The target is the protein component of ribonuclease P from Flavobacteriia, possibly one domain of it.

Target sequence: MRFTLGKETKLKSKKSIELLFTEGSSIRKGPIRCVYNLINMDQPHKIGVSVSKRFFKKAPDRNRIKRLLREAYRLNQHDLITPEGKSIEMMFLFQSPKMPEFETVQQLIKKLIIELNKQHQQLED

Starting antibody Fv, with VH and VL each numbered sequentially: VH: EVQLQQSGAELVKPGASVKLSCKASGYTFTESSIHWVKQRPGRGLEWIGRIAVYLGIIKYNEKFKSKATLTVDKPSSTAYMQLSSLTSEDSAVYYCAREDIENAFEIDYWGQGTTLTVSS VL: QAVVTQESALTTSPGETVTLTCRSSTGARALRYNLNWVQEKPDHLFTGLIGGASNRFPGVPARFSGSLIGNKAALTITGAQTEDEAIYFCALVSTSQVVFGGGTKLTVL

Folding the sequences together gives this model.
Amino acid sequence: MRFTLGKETKLKSKKSIELLFTEGSSIRKGPIRCVYNLINMDQPHKIGVSVSKRFFKKAPDRNRIKRLLREAYRLNQHDLITPEGKSIEMMFLFQSPKMPEFETVQQLIKKLIIELNKQHQQLED
Amino acid sequence: EVQLQQSGAELVKPGASVKLSCKASGYTFTESSIHWVKQRPGRGLEWIGRIAVYLGIIKYNEKFKSKATLTVDKPSSTAYMQLSSLTSEDSAVYYCAREDIENAFEIDYWGQGTTLTVSS
Amino acid sequence: QAVVTQESALTTSPGETVTLTCRSSTGARALRYNLNWVQEKPDHLFTGLIGGASNRFPGVPARFSGSLIGNKAALTITGAQTEDEAIYFCALVSTSQVVFGGGTKLTVL
């Protein structure tokens, strides 16, 4: 099974990110928050990752955490269930001063995907 | 250091308009939303609205939709709130507060408040 | 619209542990993700303490902690100090609105 994230899966424009935060929904597991919006379009899901300069002043530390988030999502992306004909835009935010281990990040991303799937069930009502 | 510096106290007459300012420093203004909050003695805190700085997207509390107008000036890193058709009910302390996009749904820094007195 | 309810007043003593609570009429789920705690000290000094129910903002003393207890959000001050005498508000922050509780006046005697 291939676990790839191409450039079409990146959430990248300031406009799209601001719209996500002004119109989207939020869930959290431990130090990781997910802001997401369900899009009425059958397209690849889009993912962004962020690490607050509030907690990590050095760019290499932030980039390490961003890679952990992307890798955890990449390995678990197939567990995400979406309504037919729709896609998700989502941003994963790491909000803690403690440098995480990958295993912890992956567990939290798995829990967030389970919660996302529950939220999509509620929205289908 | 993140700071929100609000304009000074205002004494105005009923029926007038006033424009309050909130100057942000110590962070990237366009990566935030600015919330406005009203405080009256014995009435607690009331949310007026929020402006997301980059695109200027606004949400108002319905109660204030005809009373308040939120704007931003990106070059000066300043948010504004105009209050129109002032009455004694508008006498209050008004705060701006920051929601940083990287810490969505978290309001972390507050301005010092601007006291507005509406008096005949 | 949600109604957010807090104790009106609490009294504690220096060194004691005190817990303030916050309840939403729309249930505990919104508290889990979107609850903020804010401190108001004299002369209208507002300081954000906690977001996401438990995420302490930088610079906030470690004696402040946030949690969920049953269907309520809780702000716990472990080892209260006299400077902690203040009014504490909880707030639900969403994309469409912010709803404040009525505030809890904490007296430290």
């Amino acid at each position: 099974m291939r676990f790839t994230l191409g450039k079409e899966t990146k959430l990248k424009s300031k406009k799209s990110i601001e719209l996500l935060f002004t119109e989207g929904s939020s869930i959290r597991k431990g130090p990781i928050r997910c802001v997401y919006n369900l899009i009425n379009m059958d397209q690849p899901h889009k993912i962004g990752v962020s690490v607050s300069k509030r907690f990590f002043k050095k760019a290499p530390d932030r980039n390490r955490i961003k890679r952990l988030l992307r890798e955890a999502y990449r390995l678990n992306q197939h567990d995400l269930i979406t309504p037919e004909g729709k896609s998700i835009e989502m941003m994963f935010l790491f909000q803690s001063p403690k440098m995480p281990e990958f295993e912890t990040v992956q567990q939290l991303i798995k829990k967030l995907i389970i919660e996302l799937n529950k939220q999509h069930q509620q929205l289908e009502d | 250091e993140v700071q929100l510096q609000q304009s000074g106290a205002e004494l105005v007459k009923p029926g007038a308009s006033v424009k309050l300012s909130c100057k942000a420093s110590g962070y990237t203004f366009t990566e935030s939303s600015i919330h406005w909050v009203k405080q009256r003695p014995g009435r607690g805190l009331e949310w007026i609205g929020r402006i997301a700085v980059y695109l200027g997207i606004i949400k108002y509390n319905e109660k204030f939709k005809s009373k308040a107008t939120l704007t931003v000036d990106k070059p000066s890193s300043t948010a504004y709130m105009q209050l129109s058709s002032l009455t004694s009910e508008d006498s209050a302390v008004y705060y701006c507060a920051r929601e940083d996009i990287e810490n969505a749904f978290e309001i972390d820094y507050w301005g010092q408040g601007t006291t507005l007195t509406v008096s005949s | 619209q949600a109604v957010v309810t807090q104790e009106s007043a609490l009294t504690t003593s220096p060194g004691e542990t005190v817990t303030l609570t916050c309840r939403s009429s729309t249930g505990a789920r919104a508290l889990r993700y979107n609850l903020n705690w804010v401190q108001e000290k004299p002369d209208h000094l507002f300081t954000g303490l906690i977001g996401g129910a438990s995420n302490r903002f930088p610079g906030v003393p470690a004696r402040f902690s946030g949690s969920l207890i049953g269907n309520k959000a809780a702000l716990t001050i472990t080892g209260a100090q006299t400077e902690d005498e203040a009014i504490y508000f909880c707030a639900l922050v969403s994309t469409s609105q912010v709803v404040f509780g009525g505030g809890t006046k904490l007296t430290v005697l």

All structures and binding outcomes here are computational estimates, and none has been measured.

Problem: The starting design is the first reference, and it has no reliable pose, so its contacts are unknown. What does VH E102D in CDR-H3 do?

Solution: The replacement is predicted to be harmful. It shortens the side chain while keeping the negative charge, but the pose stays uncertain and offers no explanation.

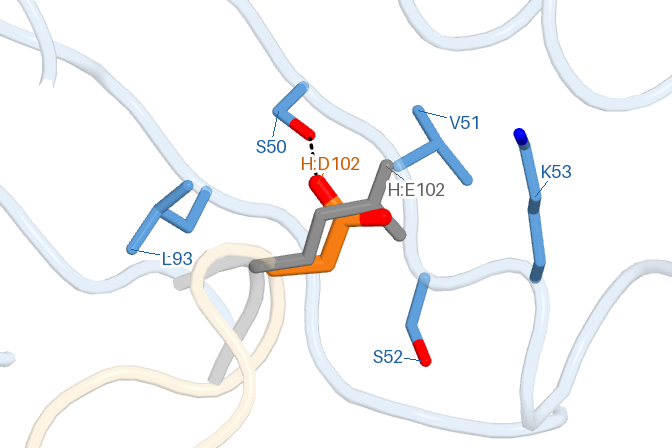
VH E102D is shown near target S52 and K53, with the old side chain in gray, the new one in orange and target residues in blue. The close-ups each come from a single predicted structure, whose polar contacts are dashed; the text counts only contacts that most of the models share.

Problem: This round combines VH A52V in CDR-H2, VH E106K in CDR-H3 and VL Y33R in CDR-L1, none with known contacts. How does it compare with the reference?

Solution: Together they are predicted to be harmful. No dependable pose emerges. Added positive charge may suit this lysine-rich target poorly, but no single replacement can be blamed.

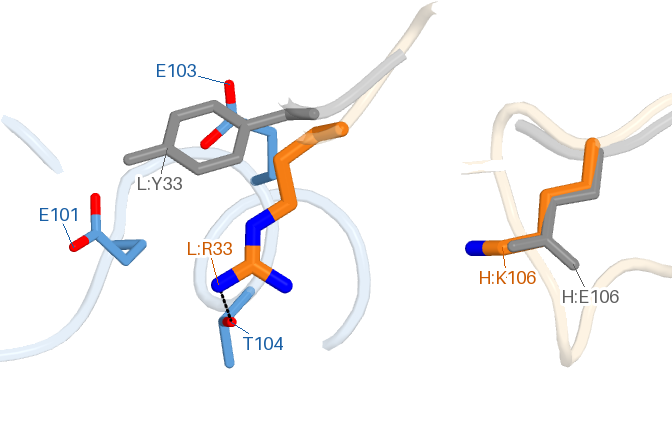
VL Y33R and VH E106K are shown with target E101, E103 and T104, the old binder laid onto the new pose.

Problem: VH E106 still has no assignable partner. What happens with VH E106W alone?

Solution: Trading the acid for a large aromatic ring is predicted to be harmful. The placement remains unresolved, so either lost charge or added bulk could be responsible.

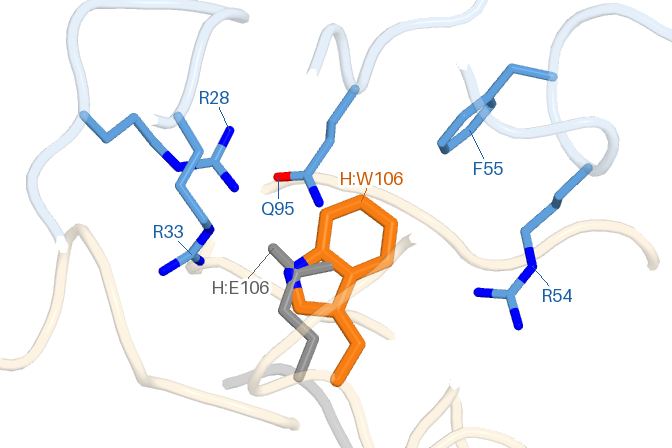
VH E106W is shown with target R28, R33, R54, F55 and Q95.

Problem: VH L55P in CDR-H2 joins VH F105L and VH D108E in CDR-H3, again without known contacts. What is their joint effect?

Solution: The prediction is that they are harmful, and the starting design stays the reference. Proline restricts the backbone and removes its amide hydrogen, but without a trustworthy pose the cause is open.

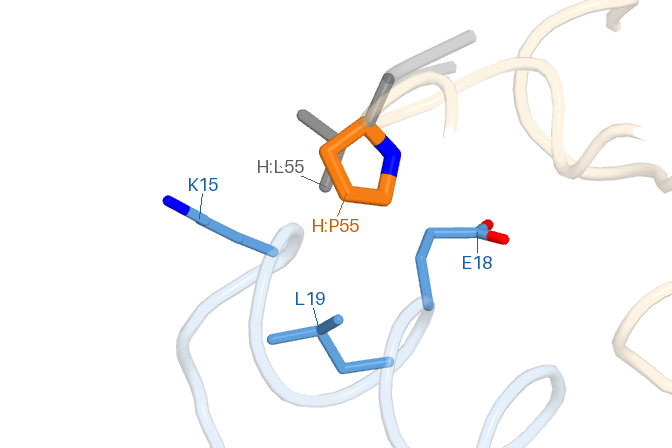
VH L55P is shown with target K15, E18 and L19.

Problem: VL S96 in CDR-L3 is a small polar residue with no established contact. How does VL S96K fare?

Solution: It is predicted to be helpful and enters the reference, which now has a pose that can be interpreted. VL K96 itself makes no consistent contact with the target, so the interface does not explain the gain.

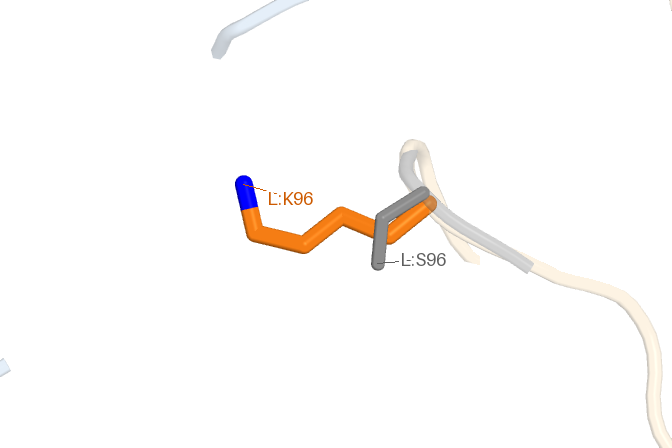
VL S96K is shown, with no target residue close enough to draw.

Problem: VL R32 in CDR-L1 has no stable partner on the target. What follows from VL R32V?

Solution: The replacement is predicted to be harmless, with no clear gain, and the reference stands. The valine only grazes target R28. Probably neither side chain contributes much in this pose.

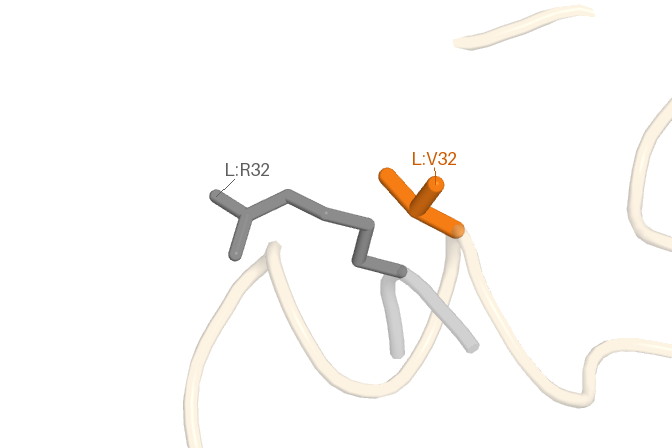
VL R32V is shown without target residues, as none lies near enough.

Problem: VH L55 rests against target K15 and E18, with a backbone hydrogen bond to the latter. VL R29 in CDR-L1 forms a salt bridge with target E115 and a hydrogen bond with target Q119, while VL F57 in CDR-L2 lies against target R54. What do VH L55V, VL R29E and VL F57W do together?

Solution: This set is predicted to be harmful, and the pose becomes unreliable. VL E29 would face a like charge in target E115, a plausible cause, although the shorter valine or bulkier tryptophan could also contribute.

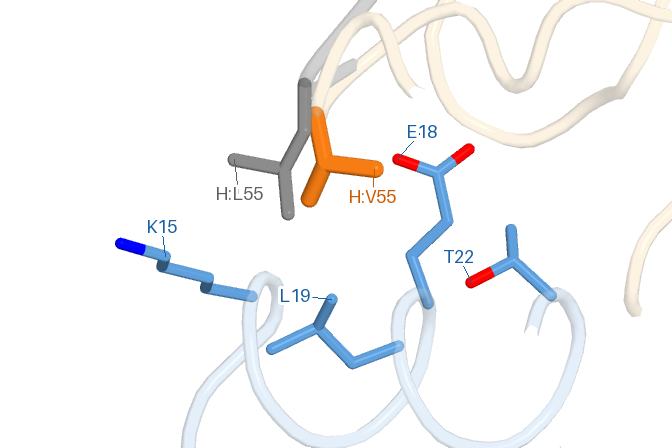
VH L55V is shown with target K15, E18, L19 and T22.

Problem: VH L55 keeps those contacts with target K15 and E18 in the reference. What about VH L55I alone?

Solution: It is predicted to be very harmful, leaving no credible pose. Isoleucine matches leucine in size but branches next to the backbone, which may disturb the loop's fit against the target helix. The earlier valine shares that branching and the proline also constrains the backbone, though neither was tested alone.

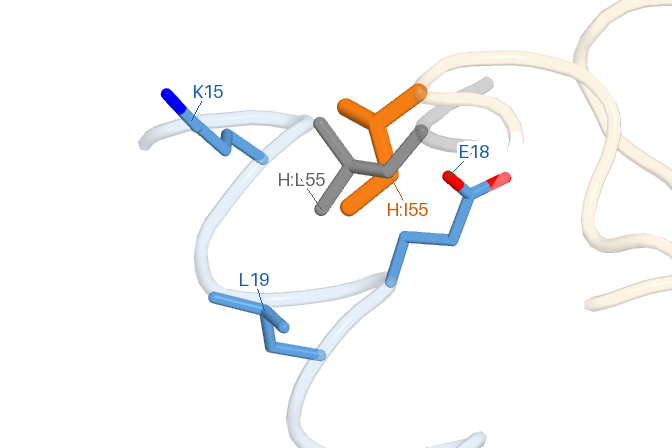
VH L55I is shown with target K15, E18 and L19.

Problem: VH E31 in CDR-H1 brushes target K14, VH F105 packs against target S26, R33 and V35, and VH D108 forms a salt bridge with target R54. How do VH E31D, VH F105Q and VH D108Y fare?

Solution: The combination is predicted to be helpful, and all three are carried forward. VH D31 forms a salt bridge with target K14, and VH Q105 hydrogen-bonds to target S26 and R33, suggesting that this patch suits a polar amide. Target R54 loses its salt bridges to VH positions 106 and 108, but gains packing from VH Y108 and Y109 and a hydrogen bond from VH N103. The credit cannot be divided among the replacements.

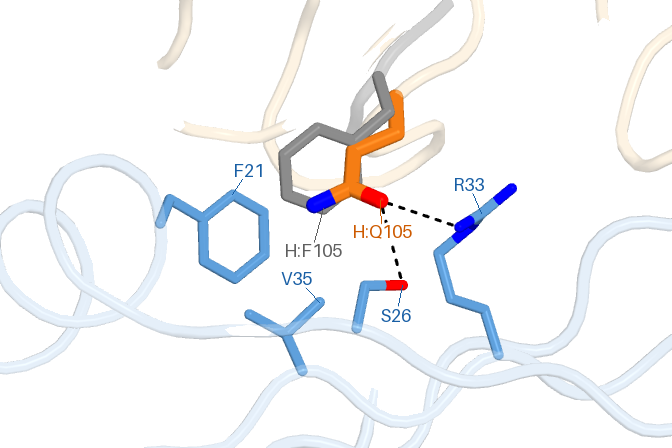
VH F105Q is shown with target F21, S26, R33 and V35.

Problem: VL N55 in CDR-L2 hydrogen-bonds to the backbone of target G30. What does VL N55K do?

Solution: The lysine is predicted to be severely harmful, and the model no longer places the antibody reliably. A likely reason is that it loses the compact amide's hydrogen bond and brings positive charge near target R28 and R54.

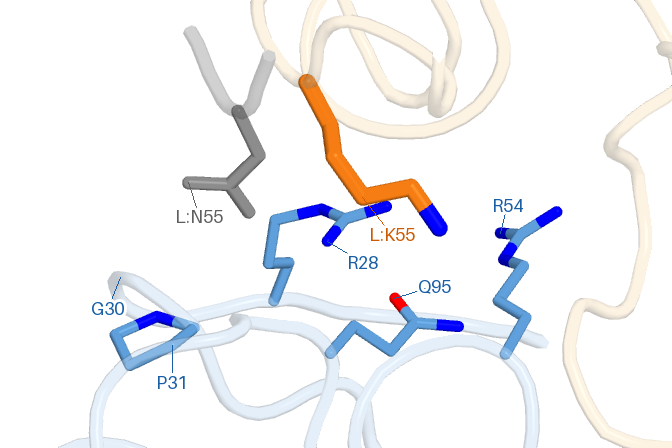
VL N55K is shown with target R28, G30, P31, R54 and Q95.

Problem: In CDR-H2, VH V53 lightly touches target E18, and VH Y54 packs against target K14 and K15 while its backbone bonds to target E18. VL L31 in CDR-L1 has no steady partner. What comes of VH V53T, VH Y54L and VL L31D?

Solution: They are predicted to be helpful and join the reference. VH T53 and L54 preserve the old contacts. VL D31 lies against target I27 and pairs backbone to backbone with target R28, despite nearby negative charge from target E115.

The pose also shifts. Salt bridges form from VH K59 to target E23 and from VH E106 to target R54, and VH Q105 packs against target R33. VH I101 leaves target I17, while VH E102 and N103 lose hydrogen bonds to target K53 and R54. The gain may reflect this whole rearrangement.

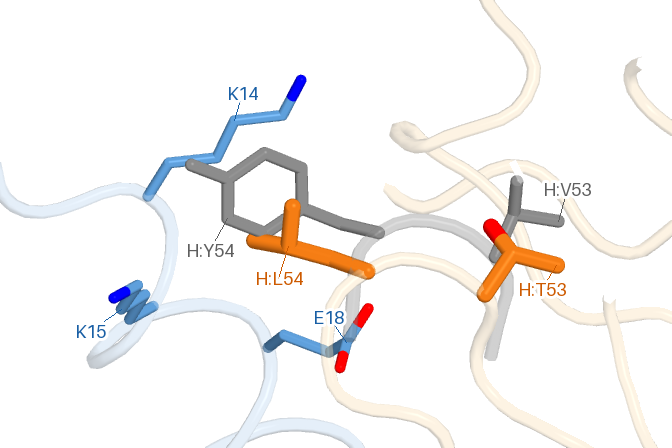
VH Y54L and VH V53T are shown with target K14, K15 and E18.

Problem: VH A52 sits against target E18. What is the effect of VH A52G?

Solution: Removing the methyl group is predicted to be harmful. Glycine only skims target E18 and T22, and VH R50 stops packing against target T22, although VL T95 gains contact with target G24. The alanine probably fills a small space and steadies the loop.

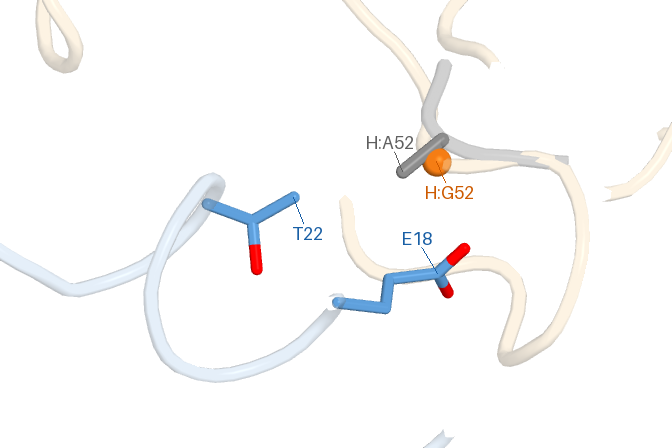
VH A52G is shown with target E18 and T22.

Problem: VH I101 in CDR-H3 packs against target F21. How does VH I101Y compare?

Solution: Tyrosine is predicted to be helpful and is kept. It retains the contact with target F21 and adds packing and a hydrogen bond with target E18, so a ring with a hydroxyl appears to suit both neighbors. VH E102 regains its bond to the backbone of target K53, while VH I57 loses contact with target T22 and VH K59 loses its salt bridge.

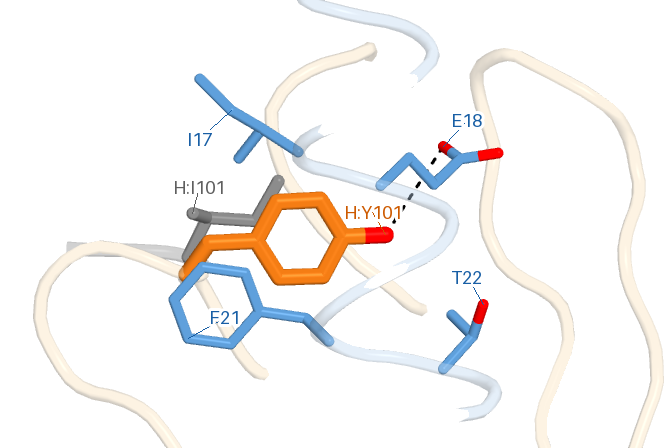
VH I101Y is shown with target I17, E18, F21 and T22.

Problem: VH S33 in CDR-H1 grazes target T22. In CDR-L1, VL R32 now packs against target I27 and hydrogen-bonds to target Q119, and VL N34 lightly touches target R33 and Q95. What do VH S33I, VL R32V and VL N34D do?

Solution: This round is predicted to be helpful, and its replacements are retained. VL D34 forms a salt bridge with target R33, and VL V32 takes over from VL Y33 in bonding to that arginine through the backbone. VH I33 still only grazes target T22, but VH I57 returns to it, and VL P58 meets target R54. The salt bridge is a plausible contributor, though it is not isolated, and VL R32V alone made little difference in an earlier pose.

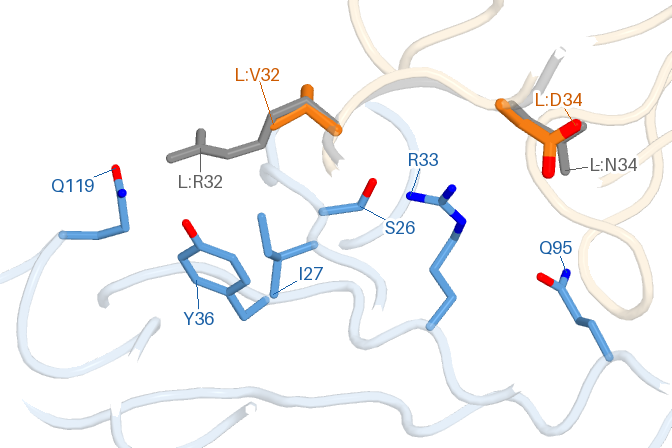
VL R32V and VL N34D are shown with target S26, I27, R33, Y36, Q95 and Q119.

This last reference is the best design overall, with a confidently modelled interface and predicted binding far better than at the start. It carries VH E31D, S33I, V53T, Y54L, I101Y, F105Q and D108Y, with VL L31D, R32V, N34D and S96K.

Final sequence: VH: EVQLQQSGAELVKPGASVKLSCKASGYTFTDSIIHWVKQRPGRGLEWIGRIATLLGIIKYNEKFKSKATLTVDKPSSTAYMQLSSLTSEDSAVYYCAREDYENAQEIYYWGQGTTLTVSS VL: QAVVTQESALTTSPGETVTLTCRSSTGARADVYDLNWVQEKPDHLFTGLIGGASNRFPGVPARFSGSLIGNKAALTITGAQTEDEAIYFCALVSTKQVVFGGGTKLTVL

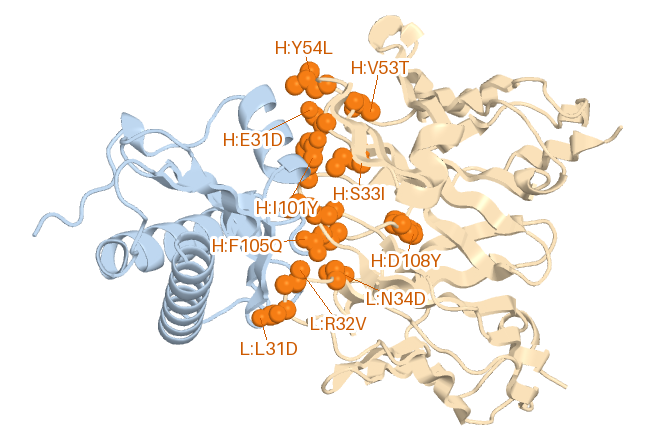
The whole final complex is shown with the target in pale blue, the binder in pale orange and side chains that differ from the start as orange spheres.

Along the target helix from K14 to T22, the predictions favor close packing from VH A52, L54, L55 and I57, with VH Y101 spanning target E18 and F21. They favor acids facing the target's basic residues: VH D31 at K14, VH E106 at R54, VL D34 at R33 and VL D31 at K29. Target E115 takes the opposite charge, supplied by VL R29. Neutral amides suit the polar sites, with VH Q105 at target S26 and R33, and VL N55 now bonding to the backbone of target Q95.

The predictions weigh most strongly against isoleucine at VH 55 and lysine at VL 55. They also disfavor glycine at VH 52 and, from rounds without a reliable pose, aspartate at VH 102 and tryptophan at VH 106.